Designing a minibinder against a Campylobacter GmrSD domain

The starting design is a helical minibinder of 70 residues, set against a GmrSD restriction endonuclease domain-containing protein from Campylobacter.

Target: MAFLVWRNKNNFIKDEFNENFNKEFEIYLLELLKAMTVKILNNKTNTNEIKDLVFKMNAELNQNINFSYSKFLPEGFLNNFSSSDKNIKPDARKVKYLLYLYAHLYDDFSSDIESYKLEVEHILPKTWQNMNFDEWNETSHSQYLEQIGNKILLNKLTNIKCANNFFSLKKEKYKESHNSQEVKELGNREDKIWSKMDIESRNKAIEQALKNFINK

Starting design: MTKKEKRKERRRRRRKIISAILFFMREFLDEEVVDKIYSLLKKVDDFDDDGGDDEAGLNIFFFFFLDLFN

The predicted pose of the binder on its target:
């Protein structure tokens, strides 16, 4: 309703109208996406809060007001998602959302990502094998396994093919042309070892990308 | 880039942003509603491939998108 009234104020059945409309609608959508992401990171994701957010943004759009919502990120906003404490278990759906958003931020929304058939891939595999790899044992495996920096979204078929293989074997599957840009670049790494430092670096990369996105 | 190509790229980007929003909102929306939104996006793509203006498709999408919160 409110957006239809706004559209009528700016409505023209010409190419120029379509360009202006597309720019304003994209701004609205990006602000909505930022606000929803902040609510996820602040654990404020109940149905009424989301409906109220969209209602407020629609009302402001109808008044031709700039979309200026406070996008506050507290310090350590990603801590629960990157914790080494195996007893901290962030909501799997929130993790999947943040990974989906990061995949799009990685290539500025250029990748074709199908949300219905994506699985969470553990780059360090879920099944701890009783073999010592350089820096891995049962304790360190459990500390890093569920950190968000060890996770990436992958299509279901490729995820099944990767199974519980170590990174050195999975790299060839990641390189395949149908994968997202993020996944292909992971596969194209020179290093065939996926280390603790790589997980920690990816935690920071995700945090920085989210911070940059929200503060735009 | 031509004006037509810039429009296509902006529209494609918009669809991906909408997909991210819907990926989150799937917990609060009926799956039937989500499927209708994806279907409408598909129709906008088909209309644009025929060389038409994408305004008609955007209007249909806006009516439906706004109705999600009634």
């Amino acid at each position: 309703m409110a957006f239809l009234v706004w559209r009528n104020k700016n409505n023209f059945i010409k190419d120029e109208f379509n360009e202006n409309f597309n720019k304003e609608f994209e701004i609205y959508l990006l602000e909505l996406l930022k606000a929803m992401t902040v609510k996820i990171l602040n654990n404020k994701t109940n149905t009424n809060e989301i409906k109220d957010l969209v209602f407020k943004m629609n009302a402001e759009l109808n008044q031709n007001i700039n979309f200026s919502y406070s996008k506050f990120l507290p310090e350590g906003f990603l801590n629960n998602f990157s914790s080494s404490d195996k007893n901290i278990k962030p909501d799997a759906r929130k993790v999947k959302y943040l990974l989906y958003l990061y995949a799009h931020l990685y290539d500025d929304f250029s990748s074709d990502i199908e949300s219905y058939k994506l699985e969470v891939e553990h780059i360090l595999p879920k099944t701890w094998q009783n073999m010592n790899f350089d820096e891995w044992n049962e304790t360190s495996h459990s500390q890093y396994l569920e950190q968000i920096g060890n996770k990436i979204l992958l299509n279901k078929l490729t995820n099944i093919k990767c199974a519980n293989n170590f990174f050195s074997l999975k790299k060839e599957k990641y390189k395949e042309s149908h994968n997202s840009q993020e996944v292909k670049e992971l596969g194209n790494r020179e290093d065939k070892i996926w280390s603790k430092m790589d997980i920690e670096s990816r935690n920071k990369a995700i945090e920085q990308a989210l911070k940059n996105f929200i503060n735009k | 880039m031509t004006k037509k190509e810039k429009r296509k790229e902006r529209r494609r980007r918009r669809r991906k942003i909408i997909s991210a929003i819907l990926f989150f909102m799937r917990e609060f929306l009926d799956e039937e509603v989500v499927d209708k939104i994806y279907s409408l996006l598909k129709k906008v793509d088909d209309f644009d491939d025929d060389g038409g203006d994408d305004e008609a498709g955007l209007n249909i999408f806006f009516f439906f998108f706004l109705d999600l919160f009634n």

The binder's helix 1 lays I17, I21 and F24 along a hydrophobic stretch of the target that includes L29, L33 and M36. Its helix 3 adds aromatic side chains near target F21, F25 and L32. All structures here are computed, and every gain, loss or tie is likewise an estimate rather than a measurement. Each variant mutates the template, meaning the best binder so far.

1. What happens with R7L and R14Y? Binder R7 has no steady contact, while R14 hydrogen-bonds to target N22 and rests on F25. Predicted binding is about the same, so the template stays. In a shifted pose, L7 meets target F17, and Y14 lies against target E26 and bonds to the N22 backbone. Contacts lost elsewhere may cancel these gains.

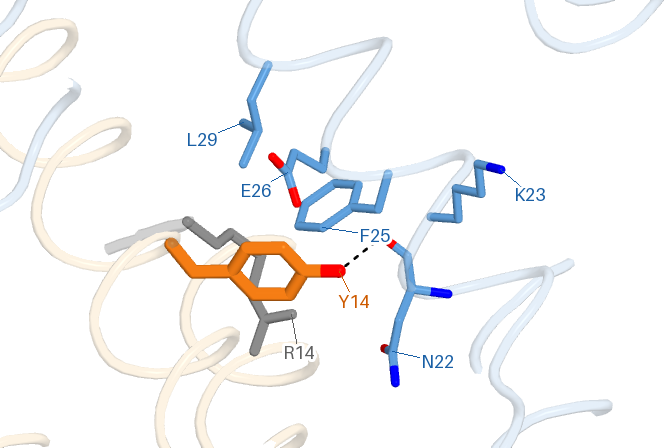
R14Y is shown near target N22, F25 and E26, with the old side chain gray, the new one orange and target residues blue. Only one of the repeated predictions is pictured each time, with dashes for its possible hydrogen bonds; the text follows the consensus of the predictions, so the two can differ.

2. How do R26E, F28L and F62Y fare together? Binder R26 hydrogen-bonds to target S115, F28 sits against target T45, N46, T47 and I50, and F62 meets target F3, F21 and F25. The variant scores below the template. It has no reliable modelled placement, so contacts cannot show whether the charge reversal, the lost ring or the added hydroxyl is responsible.

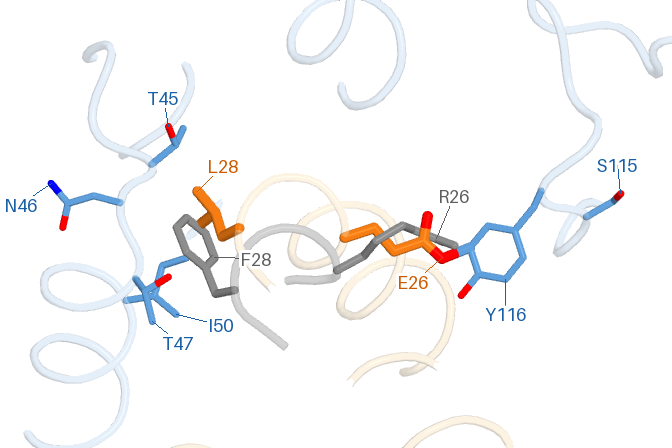
F28L and R26E are shown with target T45, T47, I50, S115 and Y116.

3. What about R14Y with F23W? Binder R14 touches target N22 and F25, and F23 nestles among target K96, Y97, Y100 and S115. This pair is predicted to bind worse, and its position on the target is uncertain. Since R14Y was tolerated in variant 1, the bulkier tryptophan is the likelier cause, though it is not tested alone.

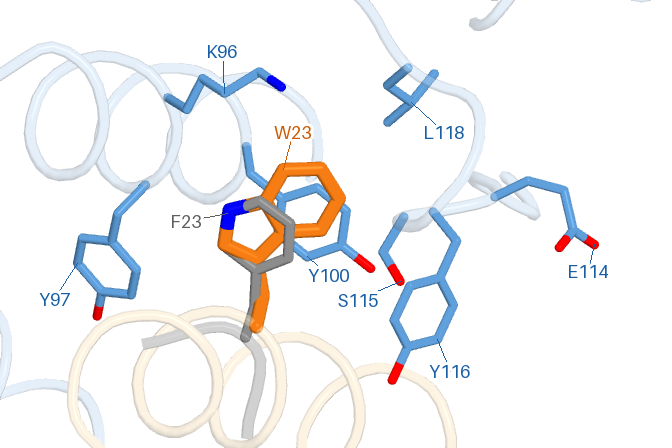
F23W is shown among target K96, Y97, Y100 and S115.

4. What follows from R14M and E27Q? Both remove a charge: binder R14 bonds to target N22, and E27 forms a salt bridge with target R93. Predicted binding is stronger, and this becomes the template. M14 lies across target N22, F25 and E26, while Q27 holds R93 through a backbone hydrogen bond. Binder R10 also gains a salt bridge to target E26. Flexible, nonpolar methionine may suit the surface beside F25, but neither mutation can be credited separately.

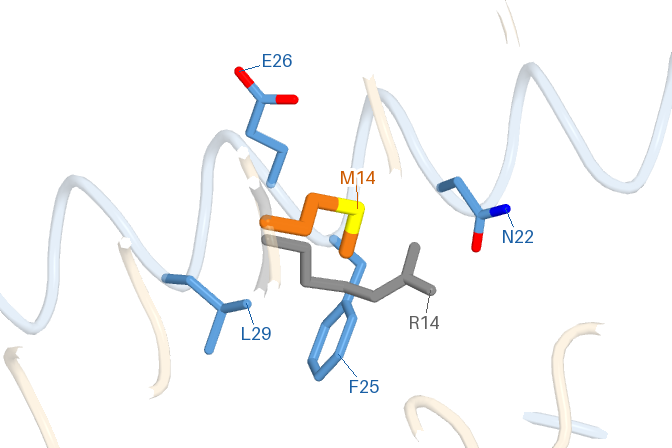
R14M is shown beside target N22, F25, E26 and L29.

5. Do R10K and A20L change anything? Binder R10 forms salt bridges with target E19 and E26, and A20 touches target L33 and Y100. The variant scores level with the template and is not kept. L20 reaches further, to target Y97 and L101, but K10 retains only a contact with N22. Extra hydrophobic burial may offset the lost salt bridges.

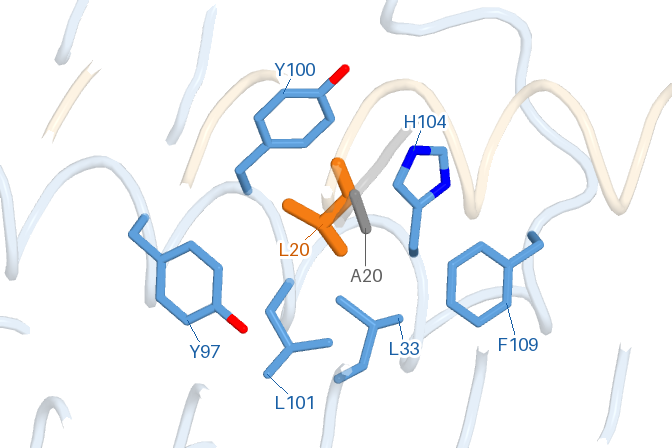
A20L is shown with target L33, Y97, Y100 and L101.

6. What do I17Y, E55N and F65W do? Binder I17 touches target L29, L30 and F109, E55 hydrogen-bonds to target N22, and F65 meets target L32 and V54. The combination is predicted to strengthen binding, and all three carry forward. Y17 keeps the old partners and adds target E26, W65 adds a hydrogen bond to target Y28, and N55 loses steady contact. The larger aromatics plausibly supply the gain, as each offers a broad ring and a polar group.

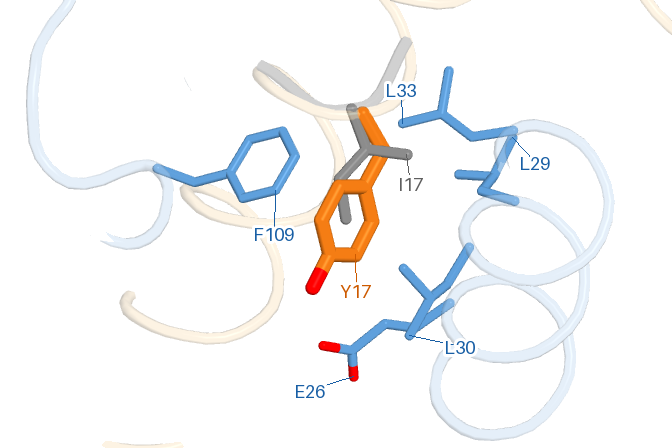
I17Y is shown with target E26, L29, L30 and F109.

7. What does N55Q do alone? Binder N55 has no lasting hold on the target. The variant is predicted to bind better and becomes the template. Q55 rests against target N18 and restores the hydrogen bond to N22, while binder R7 gains a salt bridge to target E16. Glutamine is one carbon longer than asparagine, which probably gives it the reach that glutamate had here.

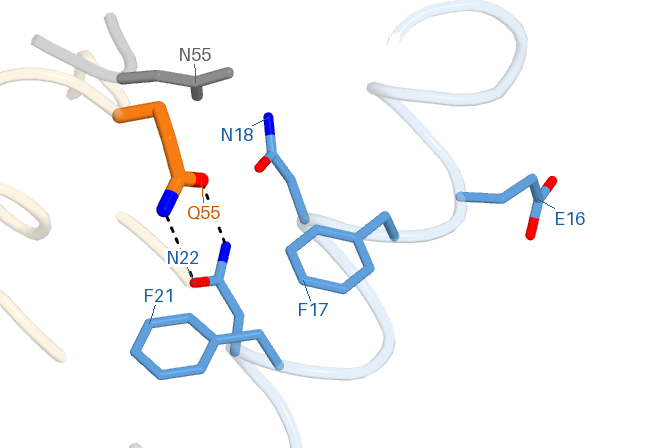
N55Q is shown near target N18, F21 and N22.

8. Does I18L matter? Binder I18 leans on target L29, and leucine differs from it only in branching. Predicted binding is weaker, so I18 stays. L18 makes no steady contact, and the salt bridges around helix 1 rearrange. Isoleucine's branch close to the backbone seems to put carbon where L29 can meet it.

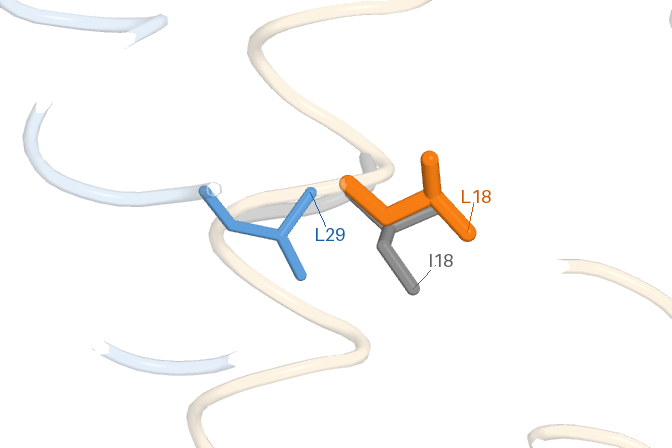
I18L is shown next to target L29.

9. How does the set F28Y, G52E and L66M compare? Binder F28 now touches target I40, T45, R93 and K94, while G52 and L66 have no steady partners. Predicted binding is essentially unchanged, and the template stands. Y28 bonds to the backbone of target T45 and lies against T47 and I50, which binder L29 gives up. M66 reaches target Y28 and N58, and E52 stays free. The new contacts appear largely to replace old ones.

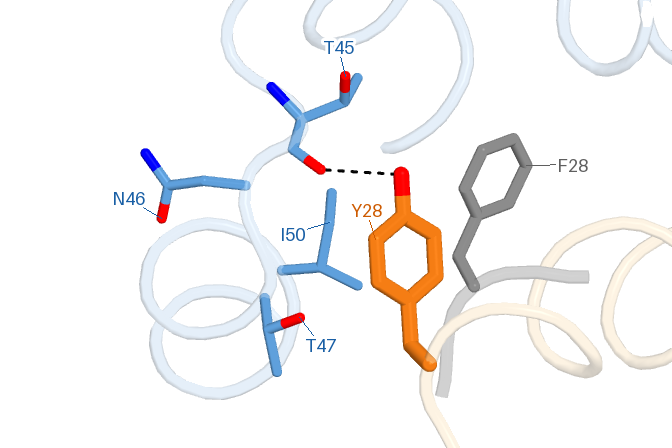
F28Y is shown with target T45, T47 and I50, the old binder overlaid on the new pose.

10. What comes of R10Q, Q55V and F61R? Binder R10 pairs with target E19 and E26, Q55 bonds to target N22, and F61 covers target F25 and L29. The variant scores far below the template, and the pose shifts. Q10 hydrogen-bonds to E26 without the salt bridges, V55 touches N22 but cannot bond to it, and R61 has no steady contact. Losing polar links and hydrophobic cover together probably explains the drop.

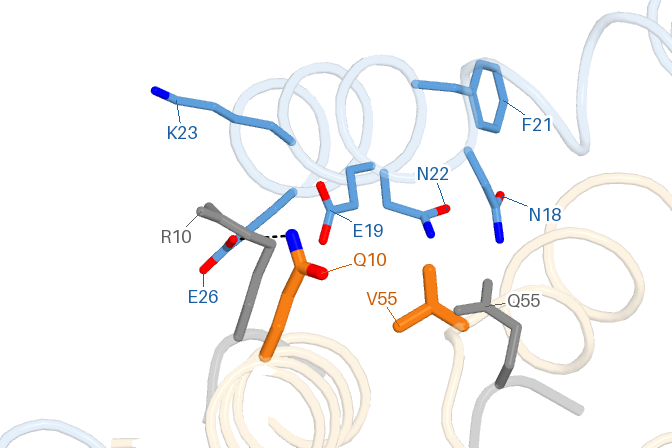
R10Q and Q55V are shown with target N18, E19, N22 and E26.

11. What is the effect of M25H? Binder M25 lies against target M36. The mutation is predicted to weaken binding and is dropped. H25 only grazes target M36 and I50, and binder L29 loses its hold on target T47 and I50. A rigid, polar ring likely fits this greasy spot less well than pliable methionine.

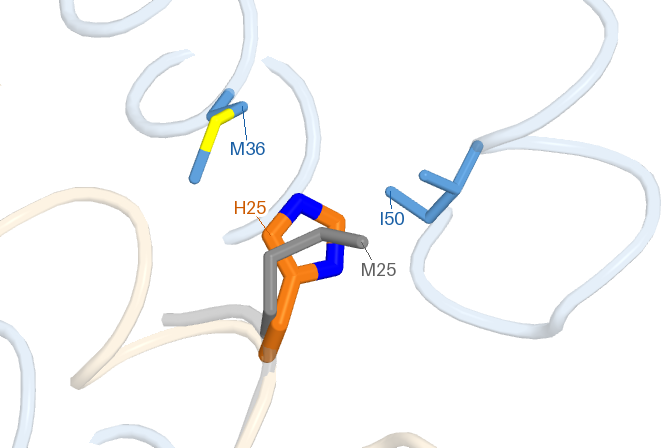
M25H is shown with target M36 and I50.

12. What does F28Y do by itself? Binder F28 sits among target I40, T45, R93 and K94. Predicted binding holds about steady, and F28 stays. As in variant 9, Y28 bonds to the target T45 backbone and takes over T47 and I50 from binder L29. This looks like an even trade, so a new hydrogen bond need not be a net gain.

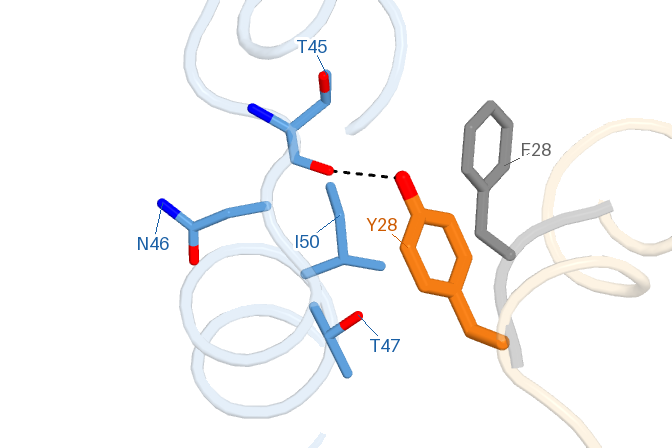
F28Y is shown beside target T45, N46, T47 and I50, with the old binder superimposed on the new pose.

13. Where do S19K and G51E lead? Binder S19 only brushes target Y100, and G51 is in a loop without steady target contact. The variant scores about even with the template and is set aside. K19 forms a salt bridge with target D112, E51 finds no partner, and binder R7 loses its bridge to target D15. A charge pair at the edge may add little because water competes for it.

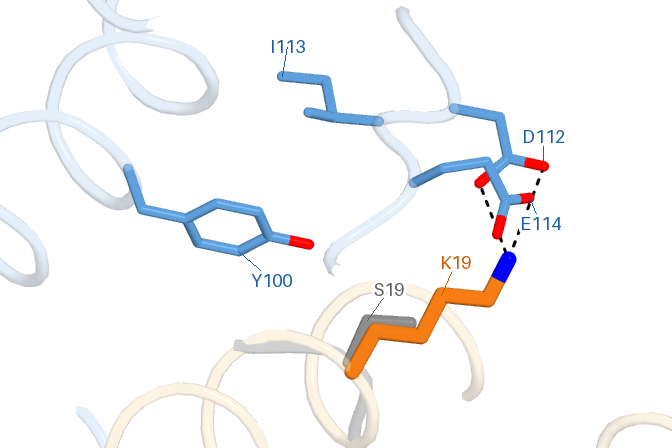
S19K is shown near target Y100 and D112.

14. How do Y17R, Y38F and L66Y turn out? Binder Y17 covers target E26, L29, L30 and F109, Y38 hydrogen-bonds to target S115, and L66 has no steady contact. Predicted binding is much weaker, with a shifted pose. R17 forms salt bridges with target E26 and D108 but abandons the hydrophobic residues, and neither F38 nor Y66 holds the target. Charge pairs seem a poor substitute for that cover, though the lost Y38 hydroxyl may also count.

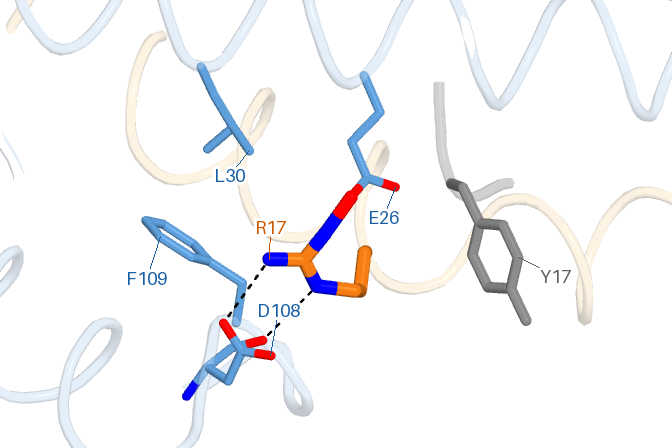
Y17R is shown with target E26, L30, D108 and F109, the old binder laid over the new pose.

15. What about R10E, F28Y and W65F? Binder R10 bridges target E19 and E26, F28 lies near target I40 and R93, and W65 bonds to target Y28 while touching L32, M36 and V54. The variant is predicted to bind far worse. The pose moves, and E10 pairs with target K23 but sits near the like-charged E26. F65 meets only target L29, and binder Y28 only target T47. F28Y was neutral alone, which points to the charge reversal, the smaller ring at 65, or both.

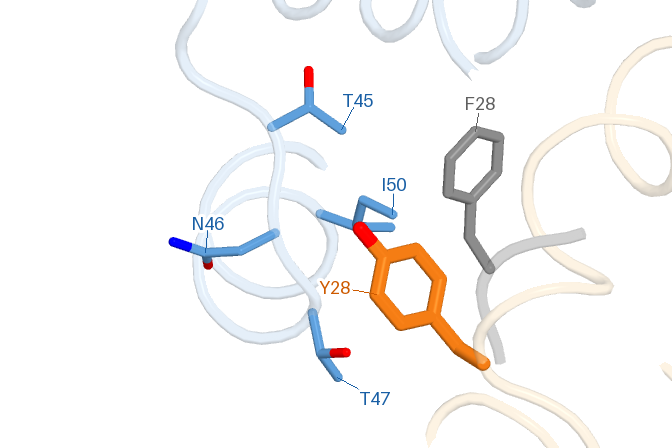
F28Y is shown near target T45, T47 and I50, with the old binder aligned to the new pose.

16. What happens with F24H, R26K and L29Q? Binder F24 touches target M36, I40, I50 and Y97, R26 rests on target Y116, and L29 meets target T47 and I50. Predicted binding hardly changes, and the template remains. H24 keeps M36, I40 and Y97, whereas K26 and Q29 make only glancing contact. The contacts do not explain why these losses cost so little.

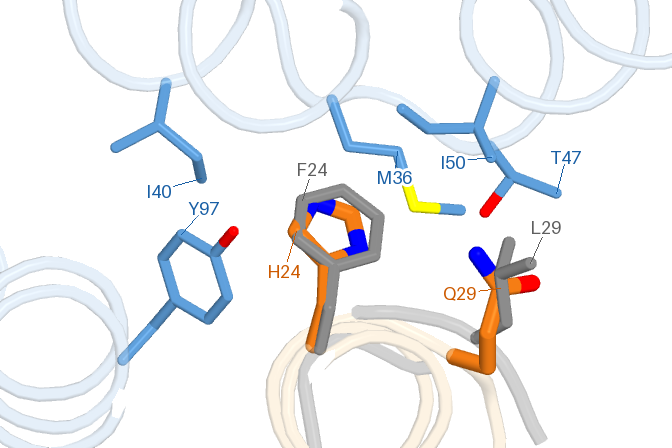
F24H and L29Q are shown with target M36, I40, T47, I50 and Y97.

17. What do Y38F, L58M and F62P bring? Binder Y38 bonds to target S115, L58 skims target N22 and F25, and F62 lies against target F21 and F25. This variant scores far below the template. In a shifted pose, F38 and M58 lack steady contacts, P62 keeps only F21, and binder Q55 loses target N18 and N22. Proline may distort helix 3, but Y38F also appears in variant 14, so the cause stays open.

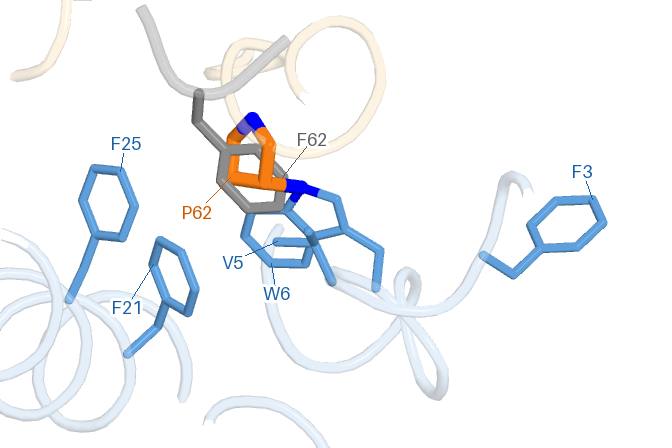
F62P is shown with target F3, F21 and F25.

The best design is variant 7, which carries R14M, I17Y, E27Q, E55Q and F65W relative to the start. It is predicted to bind far better than the starting design, with a confidently modelled interface.

Final design: MTKKEKRKERRRRMRKYISAILFFMRQFLDEEVVDKIYSLLKKVDDFDDDGGDDQAGLNIFFFFWLDLFN

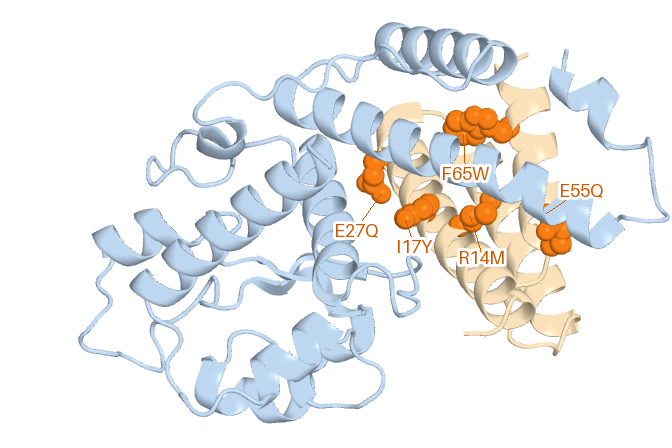
The final complex has the target in pale blue, the binder in pale orange and the side chains that differ from the start as orange spheres.

The predictions favor a binder that covers the target's hydrophobic stretch from F21 to I40. On helix 1, single mutations support keeping isoleucine at 18 against target L29 and methionine at 25 against target M36. Binder I21, F23 and F24 extend that cover, and M14 and Y17 come from variants with stronger predicted binding. On helix 3, the favored design uses aromatic F61, F62 and W65, with glutamine at 55 to reach target N22.

Around this core, the predictions favor arginines at binder 7 and 10 facing target D15, E16, E19 and E26, and perhaps the hydroxyl of binder Y38 for target S115. Position 28 accepts phenylalanine or tyrosine, and added charges at 19, 51 and 52 bring no evident gain. They disfavor leucine at 18 and histidine at 25. Less certainly, since these were tried only in combinations, they argue against arginine at 17 or 61, glutamate at 10, tryptophan at 23 and proline at 62.